# Fitting a nanobody to ribosomal protein bL27

Our target is the bacterial large ribosomal subunit protein bL27: MAHKKAGGASAQQKGNVAGKRLGIKVSGGSVVKPGQIIARQRGKTFLPGNNVGMGKDFTIYSLVNGIVAFVYATRRKKKINVVLSKQSQAA

Our starting nanobody is: QLQLVESGGGLVQAGGSLRLSCTASGSADLMGWFRQGPGKEREFVAYIDTRDGDTYYADSVKGRFTISRDNAKNTLYLQMNSLKSEDTAVYYCAAMPIGGNPFNVWGKGTRVTVSS

A model of the two together, with the target as the first chain:
Amino acid sequence: MAHKKAGGASAQQKGNVAGKRLGIKVSGGSVVKPGQIIARQRGKTFLPGNNVGMGKDFTIYSLVNGIVAFVYATRRKKKINVVLSKQSQAA
Amino acid sequence: QLQLVESGGGLVQAGGSLRLSCTASGSADLMGWFRQGPGKEREFVAYIDTRDGDTYYADSVKGRFTISRDNAKNTLYLQMNSLKSEDTAVYYCAAMPIGGNPFNVWGKGTRVTVSS
């Protein structure tokens, strides 16, 4: 089962474990809505960042409308942020 | 404070190519391109993680646009091939400053017009 990926070290998941599909559901740069699932994971492969929640099952989901951004949170782990779509810009 | 200056915009025929540049005054964790077409909302185009080089693209530009970065020149590029009229927009460079928030710093933009 293929997920579309653009270069580099996006999380990749093999197969279904425990009857649930795991992995990145929404790539970096994609638009999301409140409640939309960004990643399903068994542990903290990705950490929740700005405007993102994490459920008891480690599912990462958006809290707002915005754009998904992956950024390093620690030396080896990325966090998933959602950037607000109405953010001000420099003149 | 981080500053971003875009260049390379202009008028180009449909099917043509154009390369945009963005020079940064300092380091950033993420750098990317957004665009705003006439009467449209600003939309994501592409971004690159400056640590590992991972790249991410909007579906509308995949296979046609390539984002890249020259670390020595602290310059971000967007190579745009197979341009279409719907690519007409003001293109903005945006960045996550070190320790900051994603796409919190923006350039003034450079205009790209694709004529049929």
């Amino acid at each position: 089962m293929a997920h579309k990926k653009a270069g580099g070290a996006s999380a990749q998941q093999k197969g279904n474990v425990a009857g649930k599909r795991l992995g990145i559901k929404v790539s970096g740069g994609s638009v999301v809505k409140p409640g939309q699932i960004i990643a399903r994971q068994r542990g903290k492969t990705f950490l929740p960042g700005n405007n993102v929640g994490m459920g008891k099952d480690f599912t990462i989901y958006s809290l707002v409308n915005g754009i998904v951004a992956f950024v390093y949170a620690t030396r080896r782990k990325k966090k998933i942020n959602v950037v607000l779509s109405k953010q001000s810009q420099a003149a | 404070q981080l500053q971003l200056v875009e260049s390379g915009g202009g008028l180009v025929q449909a099917g043509g190519s154009l390369r945009l540049s963005c020079t940064a005054s300092g380091s950033a964790d993420l750098m990317g391109w957004f665009r705003q077409g006439p009467g449209k909302e600003r939309e994501f185009v592409a971004y690159i993680d400056t640590r590992d080089g991972d790249t991410y693209y909007a579906d509308s530009v995949k296979g046609r646009f390539t984002i890249s970065r020259d670390n020595a020149k602290n310059t971000l590029y967007l190579q745009m091939n197979s341009l279409k009229s719907e690519d007409t927009a003001v293109y903005y460079c945006a960045a996550m400053p070190i320790g900051g928030n994603p796409f919190n710093v923006w350039g003034k933009g450079t205009r790209v017009t694709v004529s049929s």

The site lies across the target's strands and neighbouring loops. Its Ala69, Val71 and Val83 offer a hydrophobic surface, while its Tyr72 and Lys78 meet a cluster of binder aspartates. Numbering runs sequentially along each chain, without an antibody scheme.

Every structure and outcome here comes from a model's prediction of the interface, with nothing measured. Each round makes one or more swaps in the best nanobody so far, the working design.

## Round 1

We begin by changing aspartate 49 to serine and aspartate 54 to asparagine. Both aspartates form salt bridges with the target's Lys78, and Asp49 also rests against target Tyr72.

The pair is predicted to destabilize the complex, so we keep the starting design. The model cannot place the variant reliably. Removing negative charge beside the lysine may be responsible, though we cannot separate the swaps.

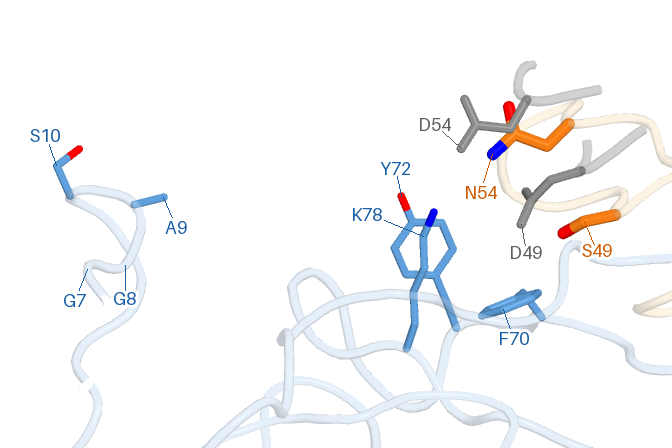
Aspartate 49 to serine and aspartate 54 to asparagine near target Tyr72 and Lys78, with old side chains gray, new ones orange and target residues blue. Each close-up shows one of several predicted models, with close polar atoms joined by dashes; some don't hold up in repeat predictions, and the text doesn't count them.

## Round 2

Next come aspartate 52 to threonine and tyrosine 56 to phenylalanine. Asp52 touches and hydrogen-bonds to target Tyr72 and pairs with Lys78; Tyr56 lies against target Gly28.

The modelled interface deteriorates, leaving no trustworthy view of the new contacts. Threonine cannot make the salt bridge, a plausible cost, but the missing tyrosine hydroxyl could also matter.

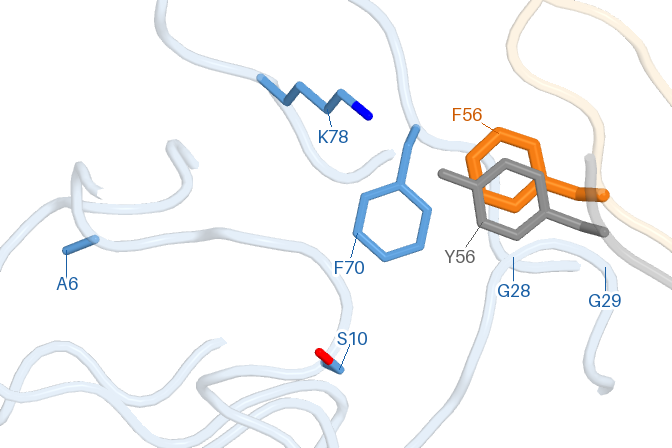
Tyrosine 56 to phenylalanine, near target Gly28 and Gly29.

## Round 3

Now we take alanine 28 to serine and aspartate 49 to glycine. Ala28 has no steady partner, whereas Asp49 meets target Tyr72 and Lys78.

These swaps are predicted to destabilize the complex, and the binder's position becomes uncertain. Both variants lacking Asp49 have fallen behind, suggesting that its carboxylate matters, although neither isolates it.

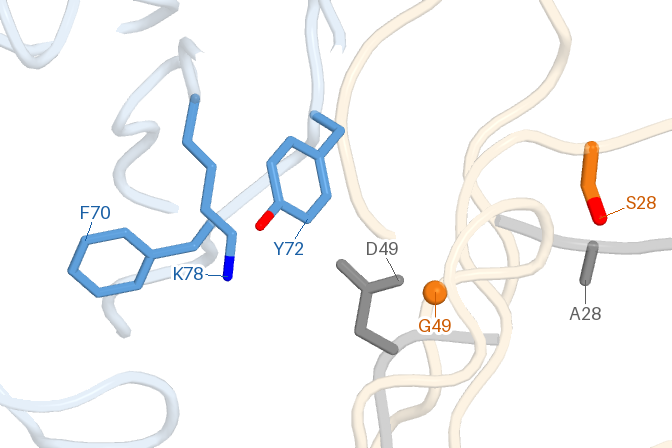
Alanine 28 to serine and aspartate 49 to glycine, with target Tyr72 and Lys78.

## Round 4

Consider methionine 96 to isoleucine, alone. Met96 sits against the target's Val71.

Here the modelled interface deteriorates, and no dependable arrangement emerges. Both side chains are hydrophobic, but isoleucine branches near the backbone and may lack methionine's flexible reach.

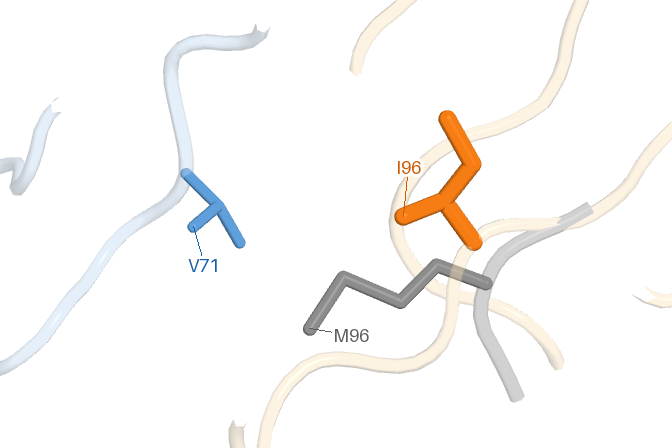
Methionine 96 to isoleucine, overlaid on the earlier pose beside target Val71.

## Round 5

We swap leucine 30 to tyrosine and phenylalanine 103 to tryptophan. Leu30 contacts target Val71, while Phe103 only grazes target Ala69, Val83 and Gln87.

The combination is predicted to destabilize the complex. Its contacts are unresolved, so we can only suspect that one or both larger side chains fit this surface poorly.

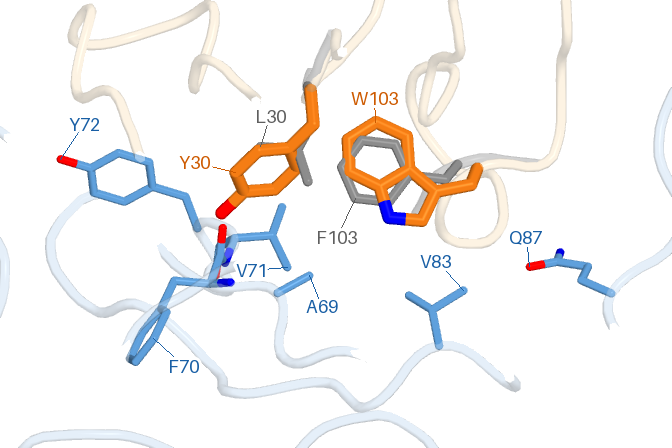
Leucine 30 to tyrosine and phenylalanine 103 to tryptophan, overlaid near target Val71 and Val83.

## Round 6

What about leucine 30 to valine with proline 102 to glycine? Leu30 leans on target Val71, and Pro102 on target Ala69, Asn81 and Val83.

The modelled interface deteriorates, with no convincing placement for the binder. Valine shortens the reach and glycine removes a side chain, so either could cost surface contact.

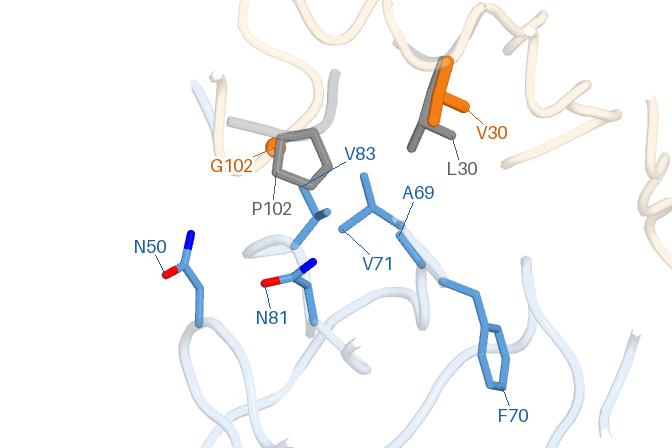
Leucine 30 to valine and proline 102 to glycine, overlaid near target Val71 and Asn81.

## Round 7

This round combines arginine 51 to serine with methionine 96 to isoleucine. Arg51 lies along target Tyr72 and hydrogen-bonds to the backbone of target Arg75; Met96 meets target Val71.

Together they are predicted to destabilize the complex, and the geometry is unclear. Serine is probably too short for that backbone bond, but the isoleucine swap was already unfavorable alone.

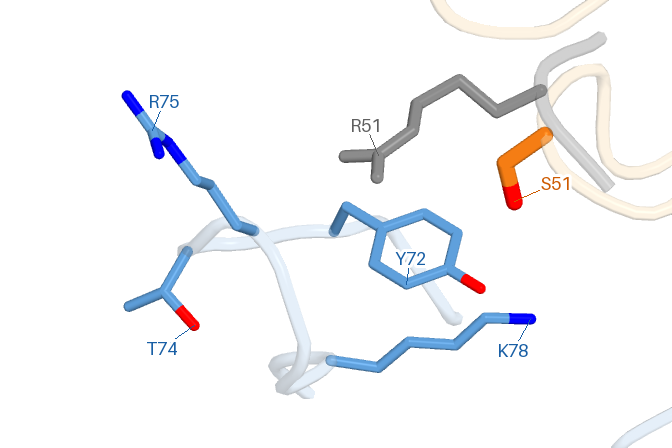
Arginine 51 to serine, overlaid near target Tyr72 and Arg75.

## Round 8

We turn to threonine 55 to methionine and phenylalanine 103 to histidine. Thr55 has no lasting target contact, and Phe103 brushes target Ala69, Val83 and Gln87.

With these swaps, the modelled interface deteriorates. No reliable contacts explain why, though a more polar ring might suit the alanine and valine less well.

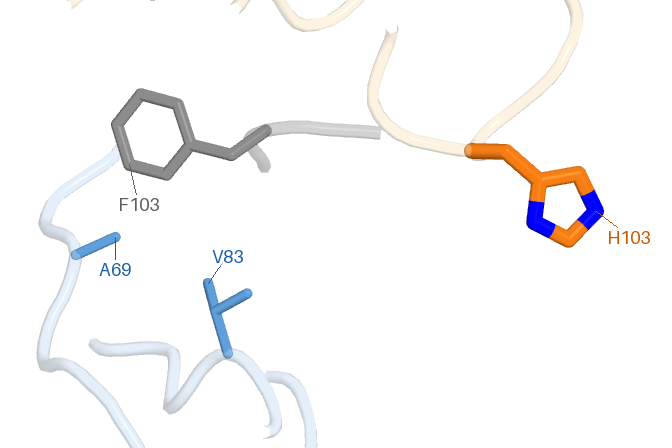
Phenylalanine 103 to histidine, overlaid near target Ala69 and Val83.

## Round 9

Take aspartate 29 to leucine, at a position with no consistent target partner.

The swap is predicted to destabilize the complex. The variant's placement is uncertain, and the earlier contacts offer no explanation.

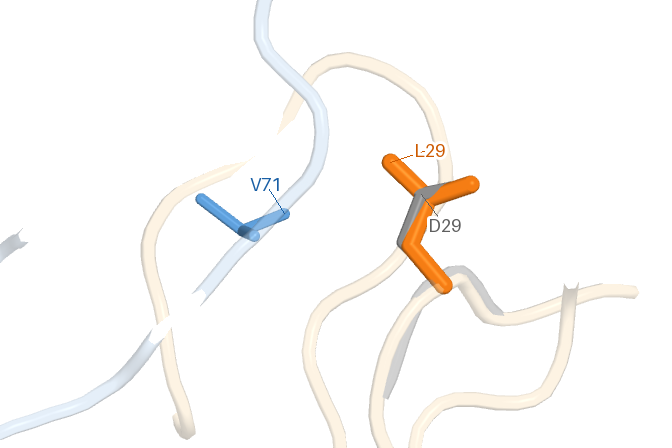
Aspartate 29 to leucine, overlaid beside target Val71.

## Round 10

Now we try phenylalanine 103 to tyrosine, adding a hydroxyl to the ring that skims target Ala69, Val83 and Gln87.

The modelled interface deteriorates, and we cannot say where the new ring settles. Perhaps a polar group is costly beside this largely hydrophobic patch, which would also fit the histidine and tryptophan variants.

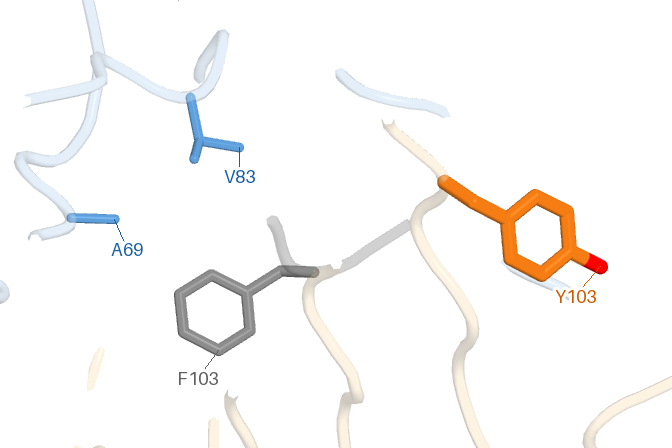
Phenylalanine 103 to tyrosine, overlaid near target Ala69 and Val83.

## Round 11

Here we pair aspartate 52 to tyrosine with proline 102 to isoleucine. Asp52 engages target Tyr72 and Lys78; Pro102 rests on target Ala69, Asn81 and Val83.

This pairing is predicted to destabilize the complex, so the start remains our working design. No credible pose results. Losing Asp52's charge is a possible cause shared with round 2, but neither round tests it alone.

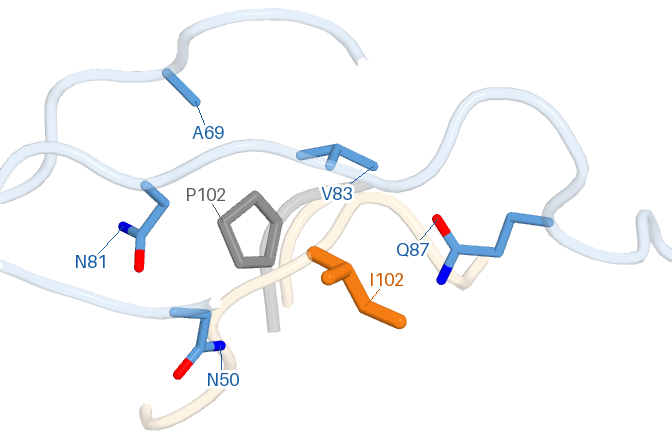
Proline 102 to isoleucine, overlaid near target Ala69, Asn81 and Val83.

## Round 12

We change proline 102 to histidine, replacing the ring that meets target Ala69, Asn81 and Val83.

The modelled interface improves, and this becomes the working design. His102 hydrogen-bonds to target Asn50, something proline's side chain cannot do, which may explain the gain.

The whole pose also shifts. Binder Asp29 now touches target Val71, and binder Glu41 forms a salt bridge with target Lys86. Meanwhile, the binder's Phe34 leaves target Ile67, its Trp106 leaves target Gln89, and its Asn101 stops hydrogen-bonding to Asn50.

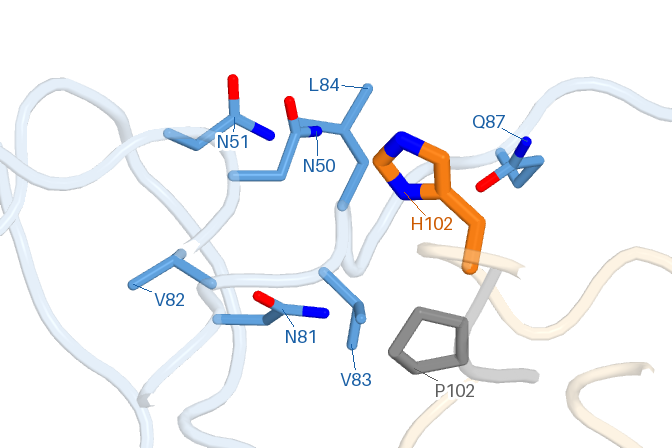
Proline 102 to histidine, near target Asn50, Asn81 and Val83.

## Round 13

With His102 in place, we swap aspartate 54 to serine. Asp54 has a salt bridge to target Lys78.

The change is predicted to stabilize the complex, and we carry it forward. Ser54 scarcely reaches the lysine, but binder Arg51 gains contact with target Arg75 and a hydrogen bond to the backbone of target Thr74. With the binder's Asp49 and Asp52 still serving Lys78, the extra charge may be dispensable, and serine may let the loop settle better.

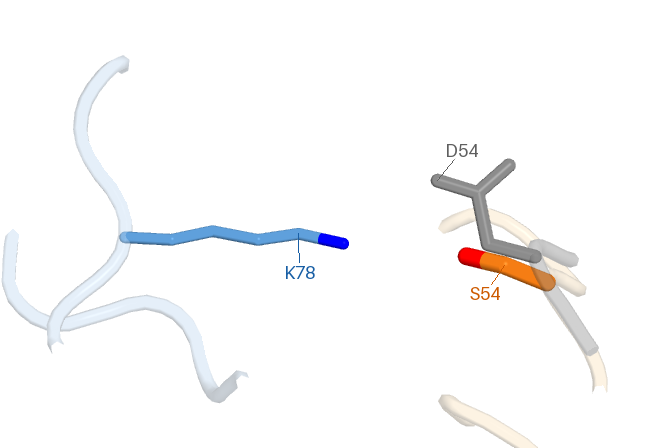
Aspartate 54 to serine, beside target Lys78.

## Round 14

Next is arginine 51 to tryptophan. Arg51 lies against the target's Tyr72 and Arg75 and hydrogen-bonds to its backbone at Thr74 and Arg75.

The modelled interface deteriorates sharply, so arginine stays. Trp51 retains only the contact with Tyr72. The ring apparently cannot replace arginine's long reach and hydrogen-bond donors.

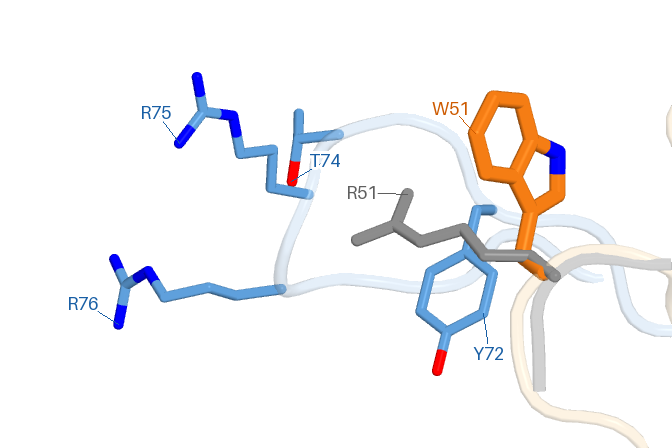
Arginine 51 to tryptophan, near target Tyr72, Thr74 and Arg75.

## Round 15

Consider leucine 30 to isoleucine, which moves a branch in the side chain touching target Val71.

This is predicted to destabilize the complex greatly, and we keep leucine. The model finds no secure placement. Alongside the tyrosine and valine variants, this suggests that the position needs leucine's shape as well as its hydrophobicity.

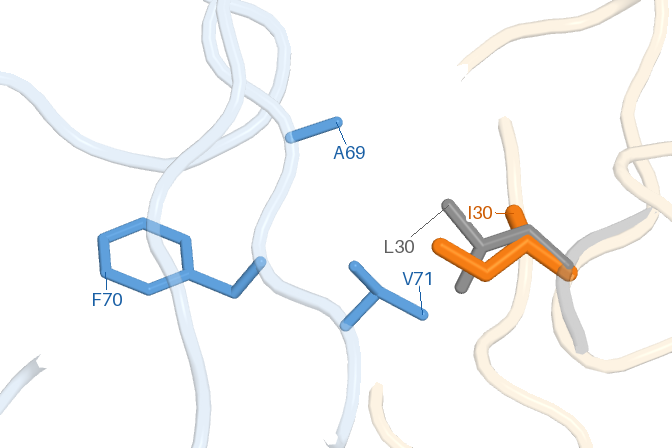
Leucine 30 to isoleucine, overlaid near target Ala69, Phe70 and Val71.

## Round 16

We combine asparagine 101 to aspartate with histidine 102 to glutamine. In the working design, Asn101 touches target Asn50 and hydrogen-bonds to target Lys79, while His102 hydrogen-bonds to Asn50.

The modelled interface improves greatly, and we keep both swaps. Asp101 still touches Asn50, forms a salt bridge with Lys79 and makes a backbone hydrogen bond with target Asn81. Gln102 keeps the bond to Asn50, rests against target Val83 and hydrogen-bonds to the target backbone at Val82 and Leu84. Binder Glu41 loses its close fit against target Lys86.

Charge pairing and glutamine's flexible amide, both donor and acceptor, plausibly contribute, but we cannot divide the credit.

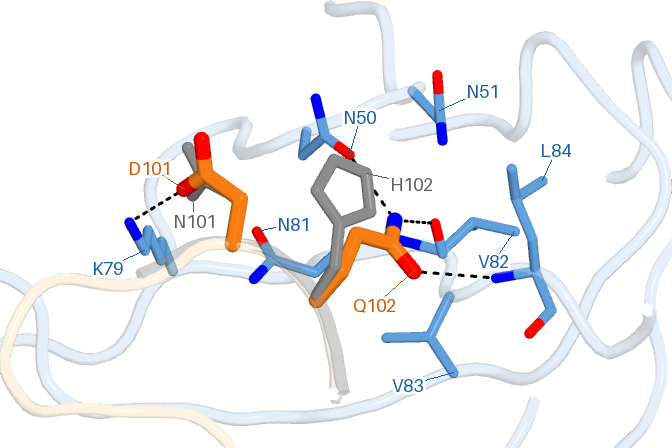
Asparagine 101 to aspartate and histidine 102 to glutamine, among target Asn50, Lys79 and Asn81 through Leu84.

## What this target wants

The best design overall is: QLQLVESGGGLVQAGGSLRLSCTASGSADLMGWFRQGPGKEREFVAYIDTRDGSTYYADSVKGRFTISRDNAKNTLYLQMNSLKSEDTAVYYCAAMPIGGDQFNVWGKGTRVTVSS

It carries Ser54, Asp101 and Gln102. Its modelled interface is far better than the starting one, although confidence in that interface is moderate.

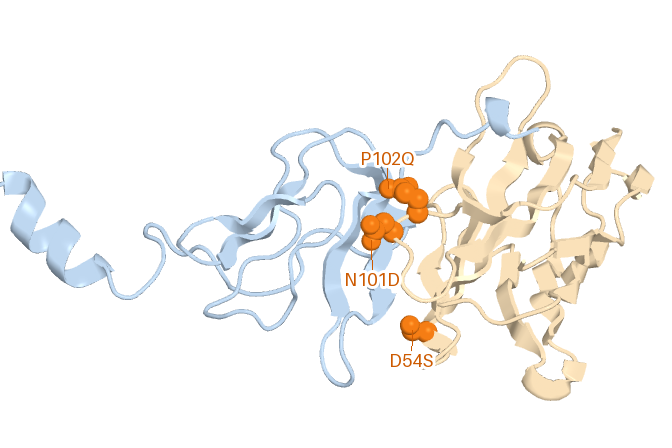
The whole final complex, with the target pale blue, the binder pale orange and side chains that differ from the start as orange spheres.

The predictions favor a binder with aspartates at 49 and 52, facing target Tyr72 and Lys78, and a small, neutral serine at 54. They favor arginine at 51 to reach the target's loop backbone, acidic Asp101 opposite target Lys79, and a hydrogen-bonding side chain at 102, with glutamine in the best combination.

On the hydrophobic surface, they favor binder Leu30 and Met96 against target Val71, and binder Phe103 against target Val83. They argue against branching near the backbone at binder positions 30 and 96, more polar rings at 103, tryptophan at 51 and leucine at 29. On this target, even a conservative swap can carry a large predicted cost.